The target is a glycosyltransferase family 4 protein from Bacteroidales, or possibly one domain of it; enzymes of this kind transfer sugars onto acceptor molecules.

Target sequence: MIEGVGFSSKSEVLYLGVRKKKIVNPNLKKTLDIPKGVVVLTTIGFNIRIKGFDILVKSIQSLMDSNRLKNDIIVLVIGISENSEDSNSLRQLIAEAGLNRKIMSLGIRNDINDILNISDIYLQPSRTEGLSLSIMEALNYSLPVIGTRVGGIPEIVHEGENGYLFEKENVEELSDRIEILVNNREVREMMGRKSKVISSRFTLANGVEKLASIYHQTN

The binder is a nanobody, a single antibody domain that usually grips its target with three loops, CDR1, CDR2 and CDR3. Residues are numbered sequentially along each chain.

Starting binder sequence: QVQLVESGGGLVQAGDSLTLSCAASGRTFGLFINGWFRQHPGKEREFVASITRKDRKTYYADSVKGRFTISRDDVKNMVYLQMNSLKPEDTAVYYCAAQPMQGEPHNDDYWIYWGQGTQVTVSS

Structure prediction before any mutation:
Amino acid sequence: MIEGVGFSSKSEVLYLGVRKKKIVNPNLKKTLDIPKGVVVLTTIGFNIRIKGFDILVKSIQSLMDSNRLKNDIIVLVIGISENSEDSNSLRQLIAEAGLNRKIMSLGIRNDINDILNISDIYLQPSRTEGLSLSIMEALNYSLPVIGTRVGGIPEIVHEGENGYLFEKENVEELSDRIEILVNNREVREMMGRKSKVISSRFTLANGVEKLASIYHQTN
Amino acid sequence: QVQLVESGGGLVQAGDSLTLSCAASGRTFGLFINGWFRQHPGKEREFVASITRKDRKTYYADSVKGRFTISRDDVKNMVYLQMNSLKPEDTAVYYCAAQPMQGEPHNDDYWIYWGQGTQVTVSS
Repeated sequence: MIEGVGFSSKSEVLYLGVRKKKIVNPNLKKTLDIPKGVVVLTTIGFNIRIKGFDILVKSIQSLMDSNRLKNDIIVLVIGISENSEDSNSLRQLIAEAGLNRKIMSLGIRNDINDILNISDIYLQPSRTEGLSLSIMEALNYSLPVIGTRVGGIPEIVHEGENGYLFEKENVEELSDRIEILVNNREVREMMGRKSKVISSRFTLANGVEKLASIYHQTN
Repeated sequence: QVQLVESGGGLVQAGDSLTLSCAASGRTFGLFINGWFRQHPGKEREFVASITRKDRKTYYADSVKGRFTISRDDVKNMVYLQMNSLKPEDTAVYYCAAQPMQGEPHNDDYWIYWGQGTQVTVSS
């Protein structure tokens, strides 16, 4: 059943080997009231400061204020507990930016596969990051990624190939990169195919080796 | 929105020099790789030259190496093609182009912004 696990942690094997194909909900866009033709940007994280959701809100505000986007957008923020101080703070940031109709905080969700399946762009604006499992998930859904140049992100987000990197806290750089991807469907699709190629390099065995290498570099 | 506008085309004699200019607009221009293509009568567009943003690396088609030089001025948002020792076979419509991806210079799919073109005619 589980062979060759004598030196690997069971949690890593279970992550790769137990990840079951989930049923795609073809009605999720309707359930979330997302109109046809809207470009869906998704980010996953548990903490506003660490995951840079404050920078994200400012970047979207800048894009709206300057009217730089050719397509309507919706931003899905997943992972901030609805009963937390962070949930209230994020709601306030969104409201103060005038973005209640553009940014949806969905709380903690157990249908991430369905959410990524309806997404067009994945965002990881983190101030700090180790190995980002959320980006690896997004790569598997053929999503172009915009991420900060921190931690392990540059190892799986390759500038100009499957997405873009930006310097942490740089609102203008994030806005610029969002504009390019929102406005250019062909670029999103081509970068998404590159993301899928990169994701295939993280097989069960390769994933264990890669995680071990990153761990040793940080220690 | 990125917009590209070429200028500097015209009629010249074989052996002459000519400089093409491309005025680029849009906030994101600095993220692009820039290039020049040309289209001879009745033929498909062909790559001429490209220049990267950060490290200014240049690439040229074999037919123009040593005669043409691409450059960019990021303060003025301009891209230039200096064409020396022009030959009648250089007669074509020249297009400025930009791409947001790192890709092969010959792959038209990666070049998503295009100017309207400027005619260069080299008489013998």

All the structures and binding effects here are computer predictions; none has been measured. In the starting model, the nanobody sits on a surface built from the target's helices, roughly Glu173 to Lys194, together with strand residue Tyr164 and the loop from Glu159 to Glu161. From CDR1, binder Arg27 forms salt bridges with the target's Glu172 and Asp176, while Leu31 and Phe32 lie against Ile180. From CDR3, Pro100 makes a backbone hydrogen bond to Tyr164, Met101 covers Met190 and Met191, and Gln102 pairs backbone to backbone with Gly160. CDR2 contributes little: its Lys54 merely sits near Arg149, a like charge. This design is the first reference.

What happens when Phe32 in CDR1 changes to Gln, Arg53 in CDR2 to Val, and Asp109 in CDR3 to Lys, all at once? The mutant is computed to be favorable, and it becomes the reference. Phe32 rests on the target's Ile180, whereas Gln32 hydrogen-bonds to Glu159 and also touches Gly160. Asp109 only grazes Met190; Lys109 lies against Glu186, where a positive charge plausibly suits the acidic neighbor better. Residue 53 has no steady contact before or after. The whole pose shifts too, so the gain belongs to the three changes together.

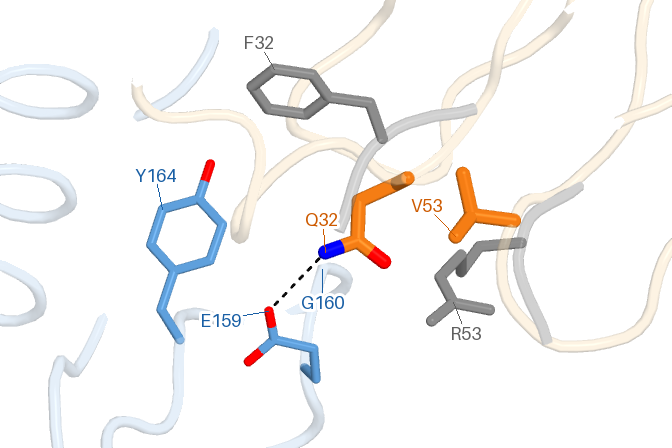
Binder change Phe32 to Gln (old side chain gray, new one orange) with target residues Glu159, Gly160 and Tyr164 in blue, and Arg53 to Val from the same mutant, the old binder being laid onto the new pose. In every panel, a dashed line is a polar contact in that particular model; some don't hold up in repeat predictions, and the text doesn't count them.

Met101, in CDR3, nestles against the target's Val187, Met190 and Met191. Does Tyr serve as well there? Met101 to Tyr is computed to be unfavorable, so the reference keeps its Met. The model gives no dependable placement for Tyr101, so its contacts cannot be compared. One possible reason is that a rigid aromatic ring adapts less easily than Met's flexible chain to this greasy patch.

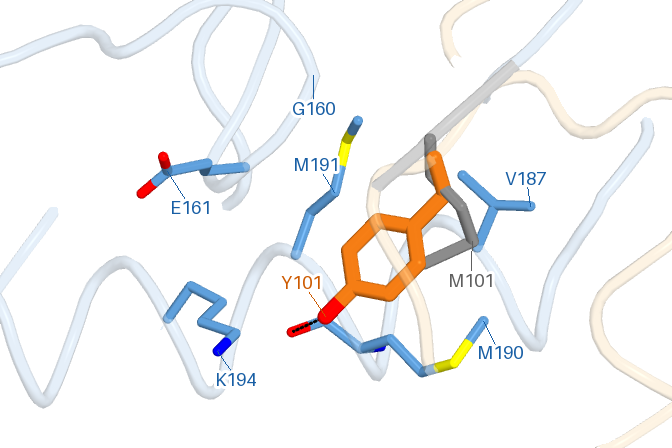
Binder change Met101 to Tyr, with target residues Gly160, Glu161, Val187, Met190, Met191 and Lys194.

Suppose two binder residues with little to do change together: Phe29 in CDR1 to Val, and His106 in CDR3 to Glu. Does the pair matter? It is computed to be favorable, and the mutant is the new reference. Phe29 only skims the target's Arg177; Val29 skims Arg177 and Ile180. Residue 106 has no steady contact in either form. These contacts are too slight to explain the result, and nothing here separates the two changes.

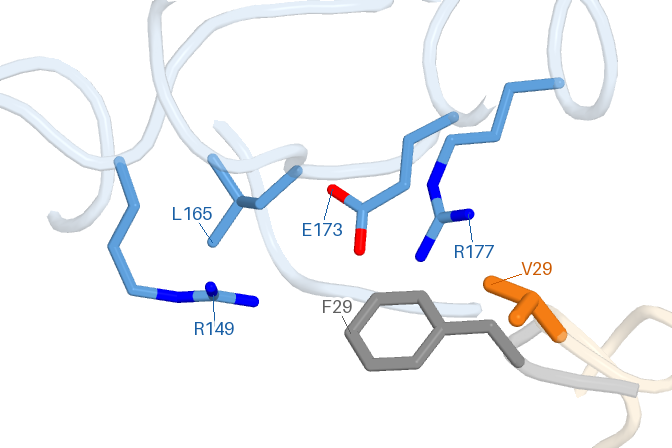
Binder change Phe29 to Val, with target residues Arg149, Leu165, Glu173 and Arg177.

Next, Gly30 in CDR1 changes to Ser and Gln102 in CDR3 to Lys. How does this mutant compare? Favorably, by computation, and the reference now carries both changes. Gly30 lightly touches the target's Tyr164 and Arg177, and Ser30 adds a light touch on Ile180. Gln102's side chain hydrogen-bonds to the backbone of Glu159; Lys102 gives that up but keeps the backbone pairing with Gly160. A positive charge may be welcome beside a loop that carries Glu159 and Glu161, though the model shows no salt bridge, and the two changes remain untangled.

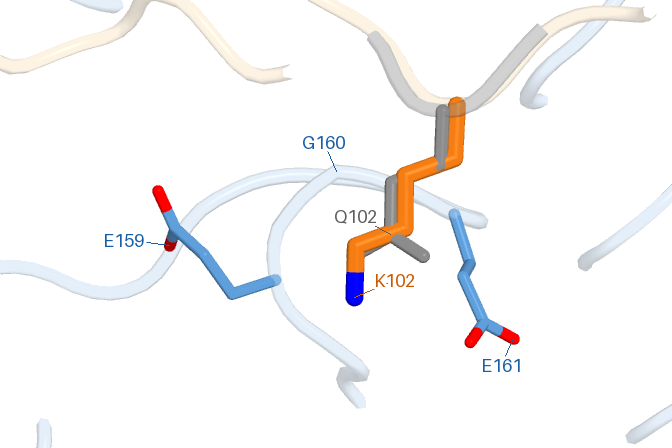
Binder change Gln102 to Lys, with target residues Glu159, Gly160 and Glu161.

Gln32 hydrogen-bonds to an acidic target residue, Glu159. Would Arg, with a full positive charge, do better? Gln32 to Arg is computed to be strongly unfavorable, and the reference stands. Arg32 does form a salt bridge with Glu159, but it also comes close to the target's Arg177. Repulsion between those like charges probably offsets some of the benefit, although it may not account for so large a loss.

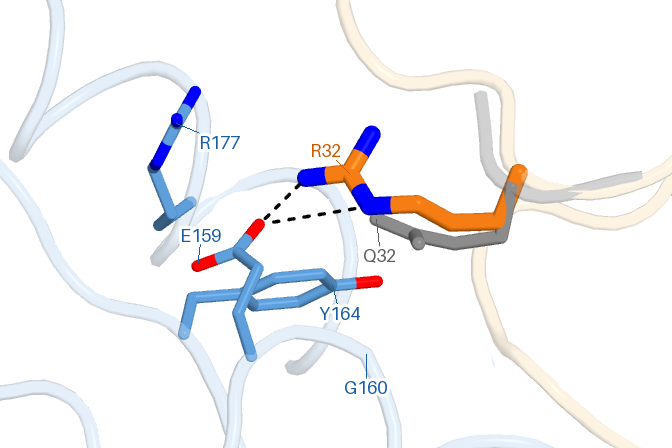
Binder change Gln32 to Arg, with target residues Glu159, Gly160, Tyr164 and Arg177.

What if Gln32 becomes Asn instead, while Pro100 in CDR3 becomes Leu? This double mutant, too, is computed to be strongly unfavorable, leaving the reference unchanged. In the reference, Gln32 bonds to the target's Glu159, and Pro100 combines a backbone hydrogen bond to Tyr164 with contact on Ile180. Neither new residue can be placed with confidence. Asn is shorter than Gln and may not reach Glu159 as well, but this mutant alone cannot say which change does the harm.

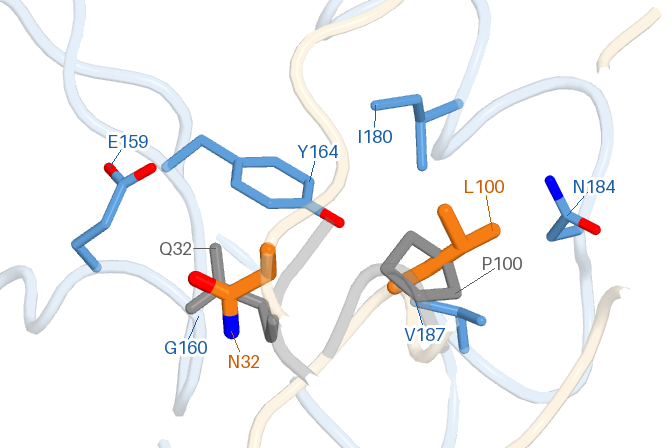
Binder changes Pro100 to Leu and Gln32 to Asn, with target residues Glu159, Gly160, Tyr164, Ile180, Asn184 and Val187.

Now Arg27 in CDR1 changes to Phe, and Pro100 to Ser. Can the binder absorb both? The computed answer is strongly unfavorable, so neither change is kept. Arg27 holds salt bridges to the target's Glu172 and Asp176, and Phe27 finds no steady contact at all. Ser100 keeps the backbone hydrogen bond to Tyr164 and gains another bond to that residue, but loses Ile180. The pose moves, and Gln32 loses its bond to Glu159. An uncharged, nonpolar ring is a likely poor match for this acidic patch, yet the blame may be shared.

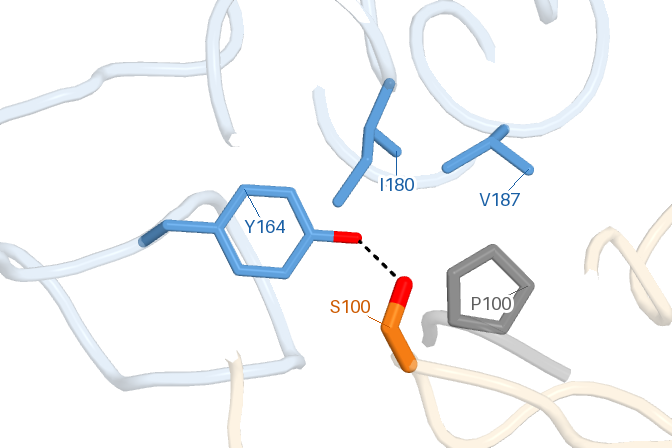
Binder change Pro100 to Ser, with target residues Tyr164, Ile180 and Val187.

Does another aromatic residue fare differently at position 27 when it is the only change? Arg27 to Trp is computed to be unfavorable, and Arg27 stays in the reference. Trp27 manages a hydrogen bond to the target's Asp176 and also covers Ile180, but both salt bridges go. Elsewhere, the binder's Tyr110 loses its hydrogen bond to Arg193. A bulky, mostly nonpolar side chain is probably ill suited to such polar, acidic surroundings.

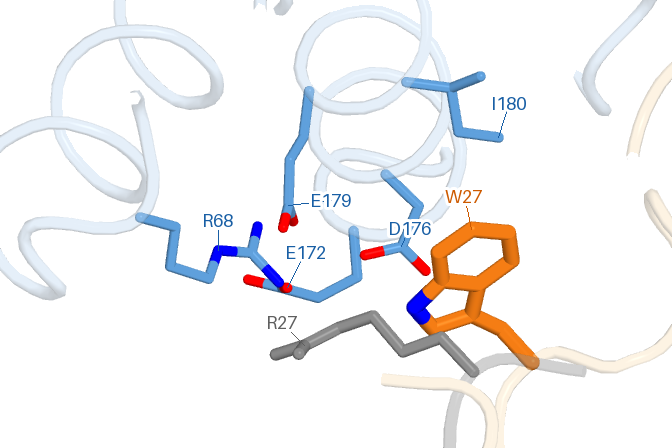
Binder change Arg27 to Trp, with target residues Arg68, Glu172, Asp176, Glu179 and Ile180.

And if the same Arg27 changes to Asn, which is small, polar and uncharged? That is computed to be favorable, and Asn27 enters the reference. The salt bridges disappear here as well, but Asn27's side chain hydrogen-bonds to Glu179 and to the backbone of Asp176 on the target. Nearby, the backbones of Gln1 and Val29 gain bonds to Glu179 and Arg177, while some CDR3 contacts are lost. A compact polar side chain seems to suit this spot, even without a charge.

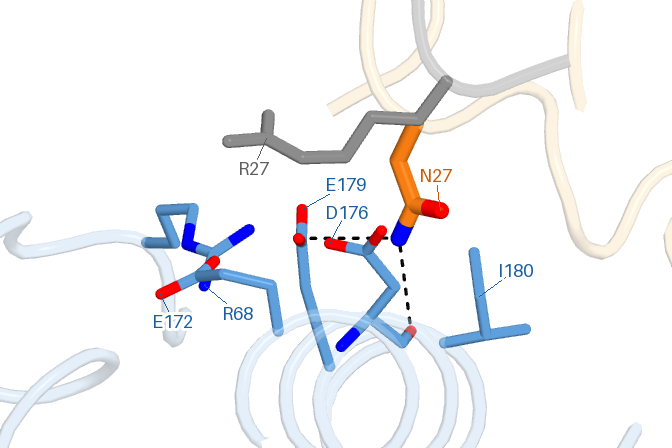
Binder change Arg27 to Asn, with target residues Arg68, Glu172, Asp176, Glu179 and Ile180.

How about three changes at once: Lys54 in CDR2 to His, with Pro100 to Met and Lys102 to Tyr in CDR3? The mutant is computed to be strongly unfavorable, and the reference does not move. Lys54 has no steady contact to lose, but Pro100 bonds to the target's Tyr164 and Lys102 pairs with Gly160. None of the three replacements gets a trustworthy position, so the contacts cannot show which of them is at fault.

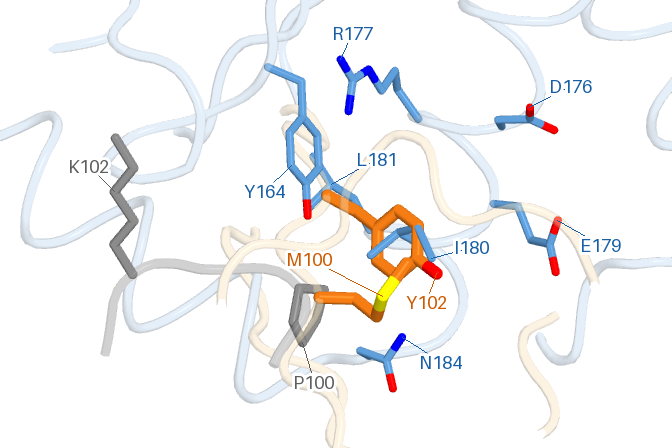
Binder changes Lys102 to Tyr and Pro100 to Met, laid onto the earlier design's pose, with target residues Tyr164, Asp176, Arg177, Glu179, Ile180, Leu181 and Asn184.

Ile and Leu have the same number of atoms and differ only in where they branch. Does it matter which one sits at position 112 in CDR3? Ile112 to Leu is computed to be unfavorable, and Ile remains. Ile112 lies on the target's Glu186 and Val187, whereas Leu112 rests on Asn184. Trading a nonpolar partner, Val187, for a polar one is a plausible reason.

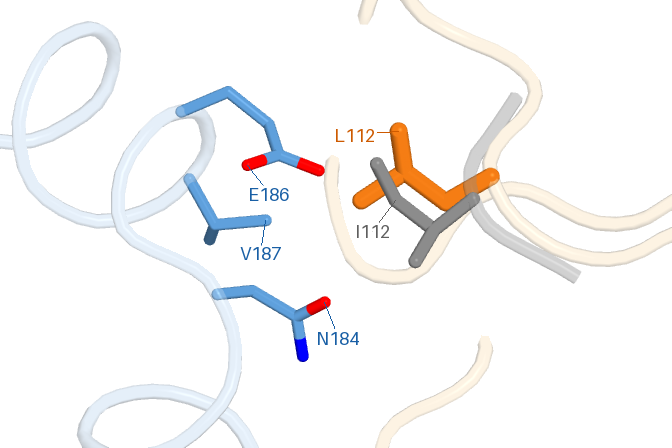
Binder change Ile112 to Leu, with target residues Asn184, Glu186 and Val187.

Pro100 to Leu returns, this time on its own and with Asn27 in the reference. What is the result? By itself the change is computed to be favorable, and the reference takes it up. Leu100 keeps the backbone hydrogen bond to the target's Tyr164 and the contact with Ile180, and extends onto Asn184 and Val187. The larger nonpolar side chain probably covers more of the greasy surface, which may outweigh losses such as Tyr113's hydrogen bond to Asn184. The earlier failure alongside Asn32 is therefore hard to pin on Leu100 alone, although the reference has changed since then.

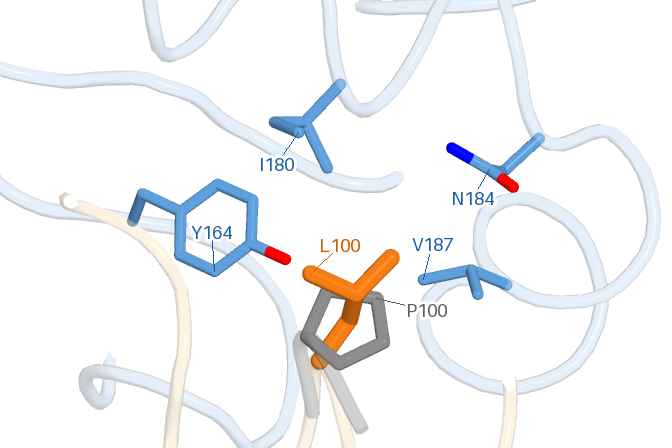
Binder change Pro100 to Leu, with target residues Tyr164, Ile180, Asn184 and Val187.

Ser30 in CDR1 now touches the target's Tyr164 and Ile180 and hydrogen-bonds to Arg177. Would the larger, nonpolar Ile improve on it? Ser30 to Ile is computed to be strongly unfavorable, and the reference keeps Ser. Ile30 touches all three target residues, but its side chain cannot hydrogen-bond to Arg177. Neighboring Asn27 also loses its hold on Asp176. The lost polar contacts probably count for more than the added nonpolar bulk.

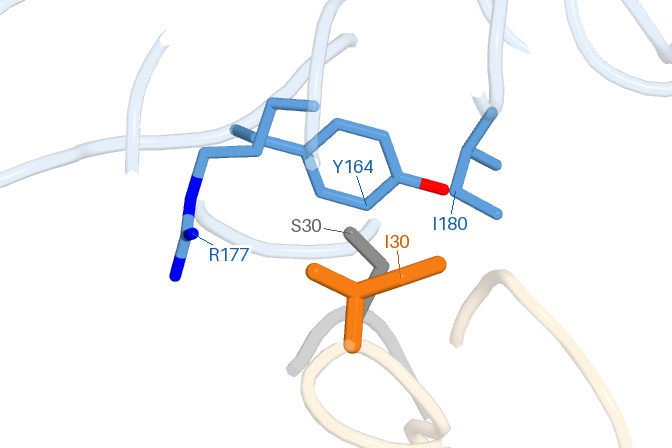
Binder change Ser30 to Ile, with target residues Tyr164, Arg177 and Ile180.

Thr keeps the hydroxyl group that Ile lacks. What if Ser30 changes to Thr while Tyr113 in CDR3 changes to Arg? This pair is computed to be strongly unfavorable as well, and the reference holds. Tyr113 only brushes the target's Ile180 and Asn184, so it has little contact to lose. Neither Thr30 nor Arg113 is placed reliably, and the contacts leave both the cause and the share of each change open.

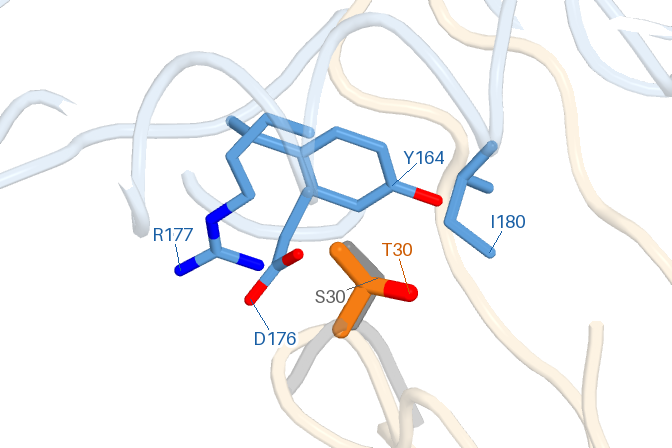
Binder change Ser30 to Thr, laid onto the earlier design's pose, with target residues Tyr164, Asp176, Arg177 and Ile180.

The best design overall is therefore the reference that gained Leu100, and it is predicted to bind far better than the starting binder.

Final binder sequence: QVQLVESGGGLVQAGDSLTLSCAASGNTVSLQINGWFRQHPGKEREFVASITVKDRKTYYADSVKGRFTISRDDVKNMVYLQMNSLKPEDTAVYYCAAQLMKGEPENDKYWIYWGQGTQVTVSS

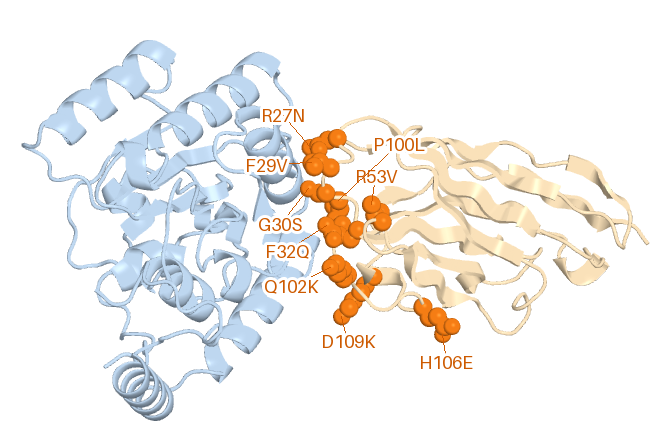
The whole final complex, with the target in pale blue, the binder in pale orange, and the side chains that differ from the start shown as orange spheres.

What, then, does this target want from a binder? The predictions favor a polar CDR1 set beside a largely nonpolar stretch of CDR3. At position 27, a small polar side chain such as Asn does best against the target's Asp176 and Glu179; Trp is unfavorable there, and Phe fares badly in a pair. Position 30 favors small, polar Ser near Arg177, with Ile clearly disfavored and Thr doubtful, since it was tried only alongside Arg113. Position 32 favors neutral Gln, long enough to reach Glu159. Arg is a poor choice there despite its salt bridge, and Asn is suspect but not tested alone.

In CDR3, position 100 favors Leu, which spreads over Ile180 and Val187 while its backbone holds Tyr164; Ser and Met appear only in failed combinations, so they remain unresolved. Position 101 favors flexible Met over Tyr against Met190 and Met191, and position 112 favors Ile over Leu against Val187. Lys at 102 and 109 belongs to favorable combinations near acidic residues, but neither is proven alone. The broader lesson is to match both the shape and the polarity of each spot: an extra charge or a bigger side chain can add a contact and still be predicted to weaken binding.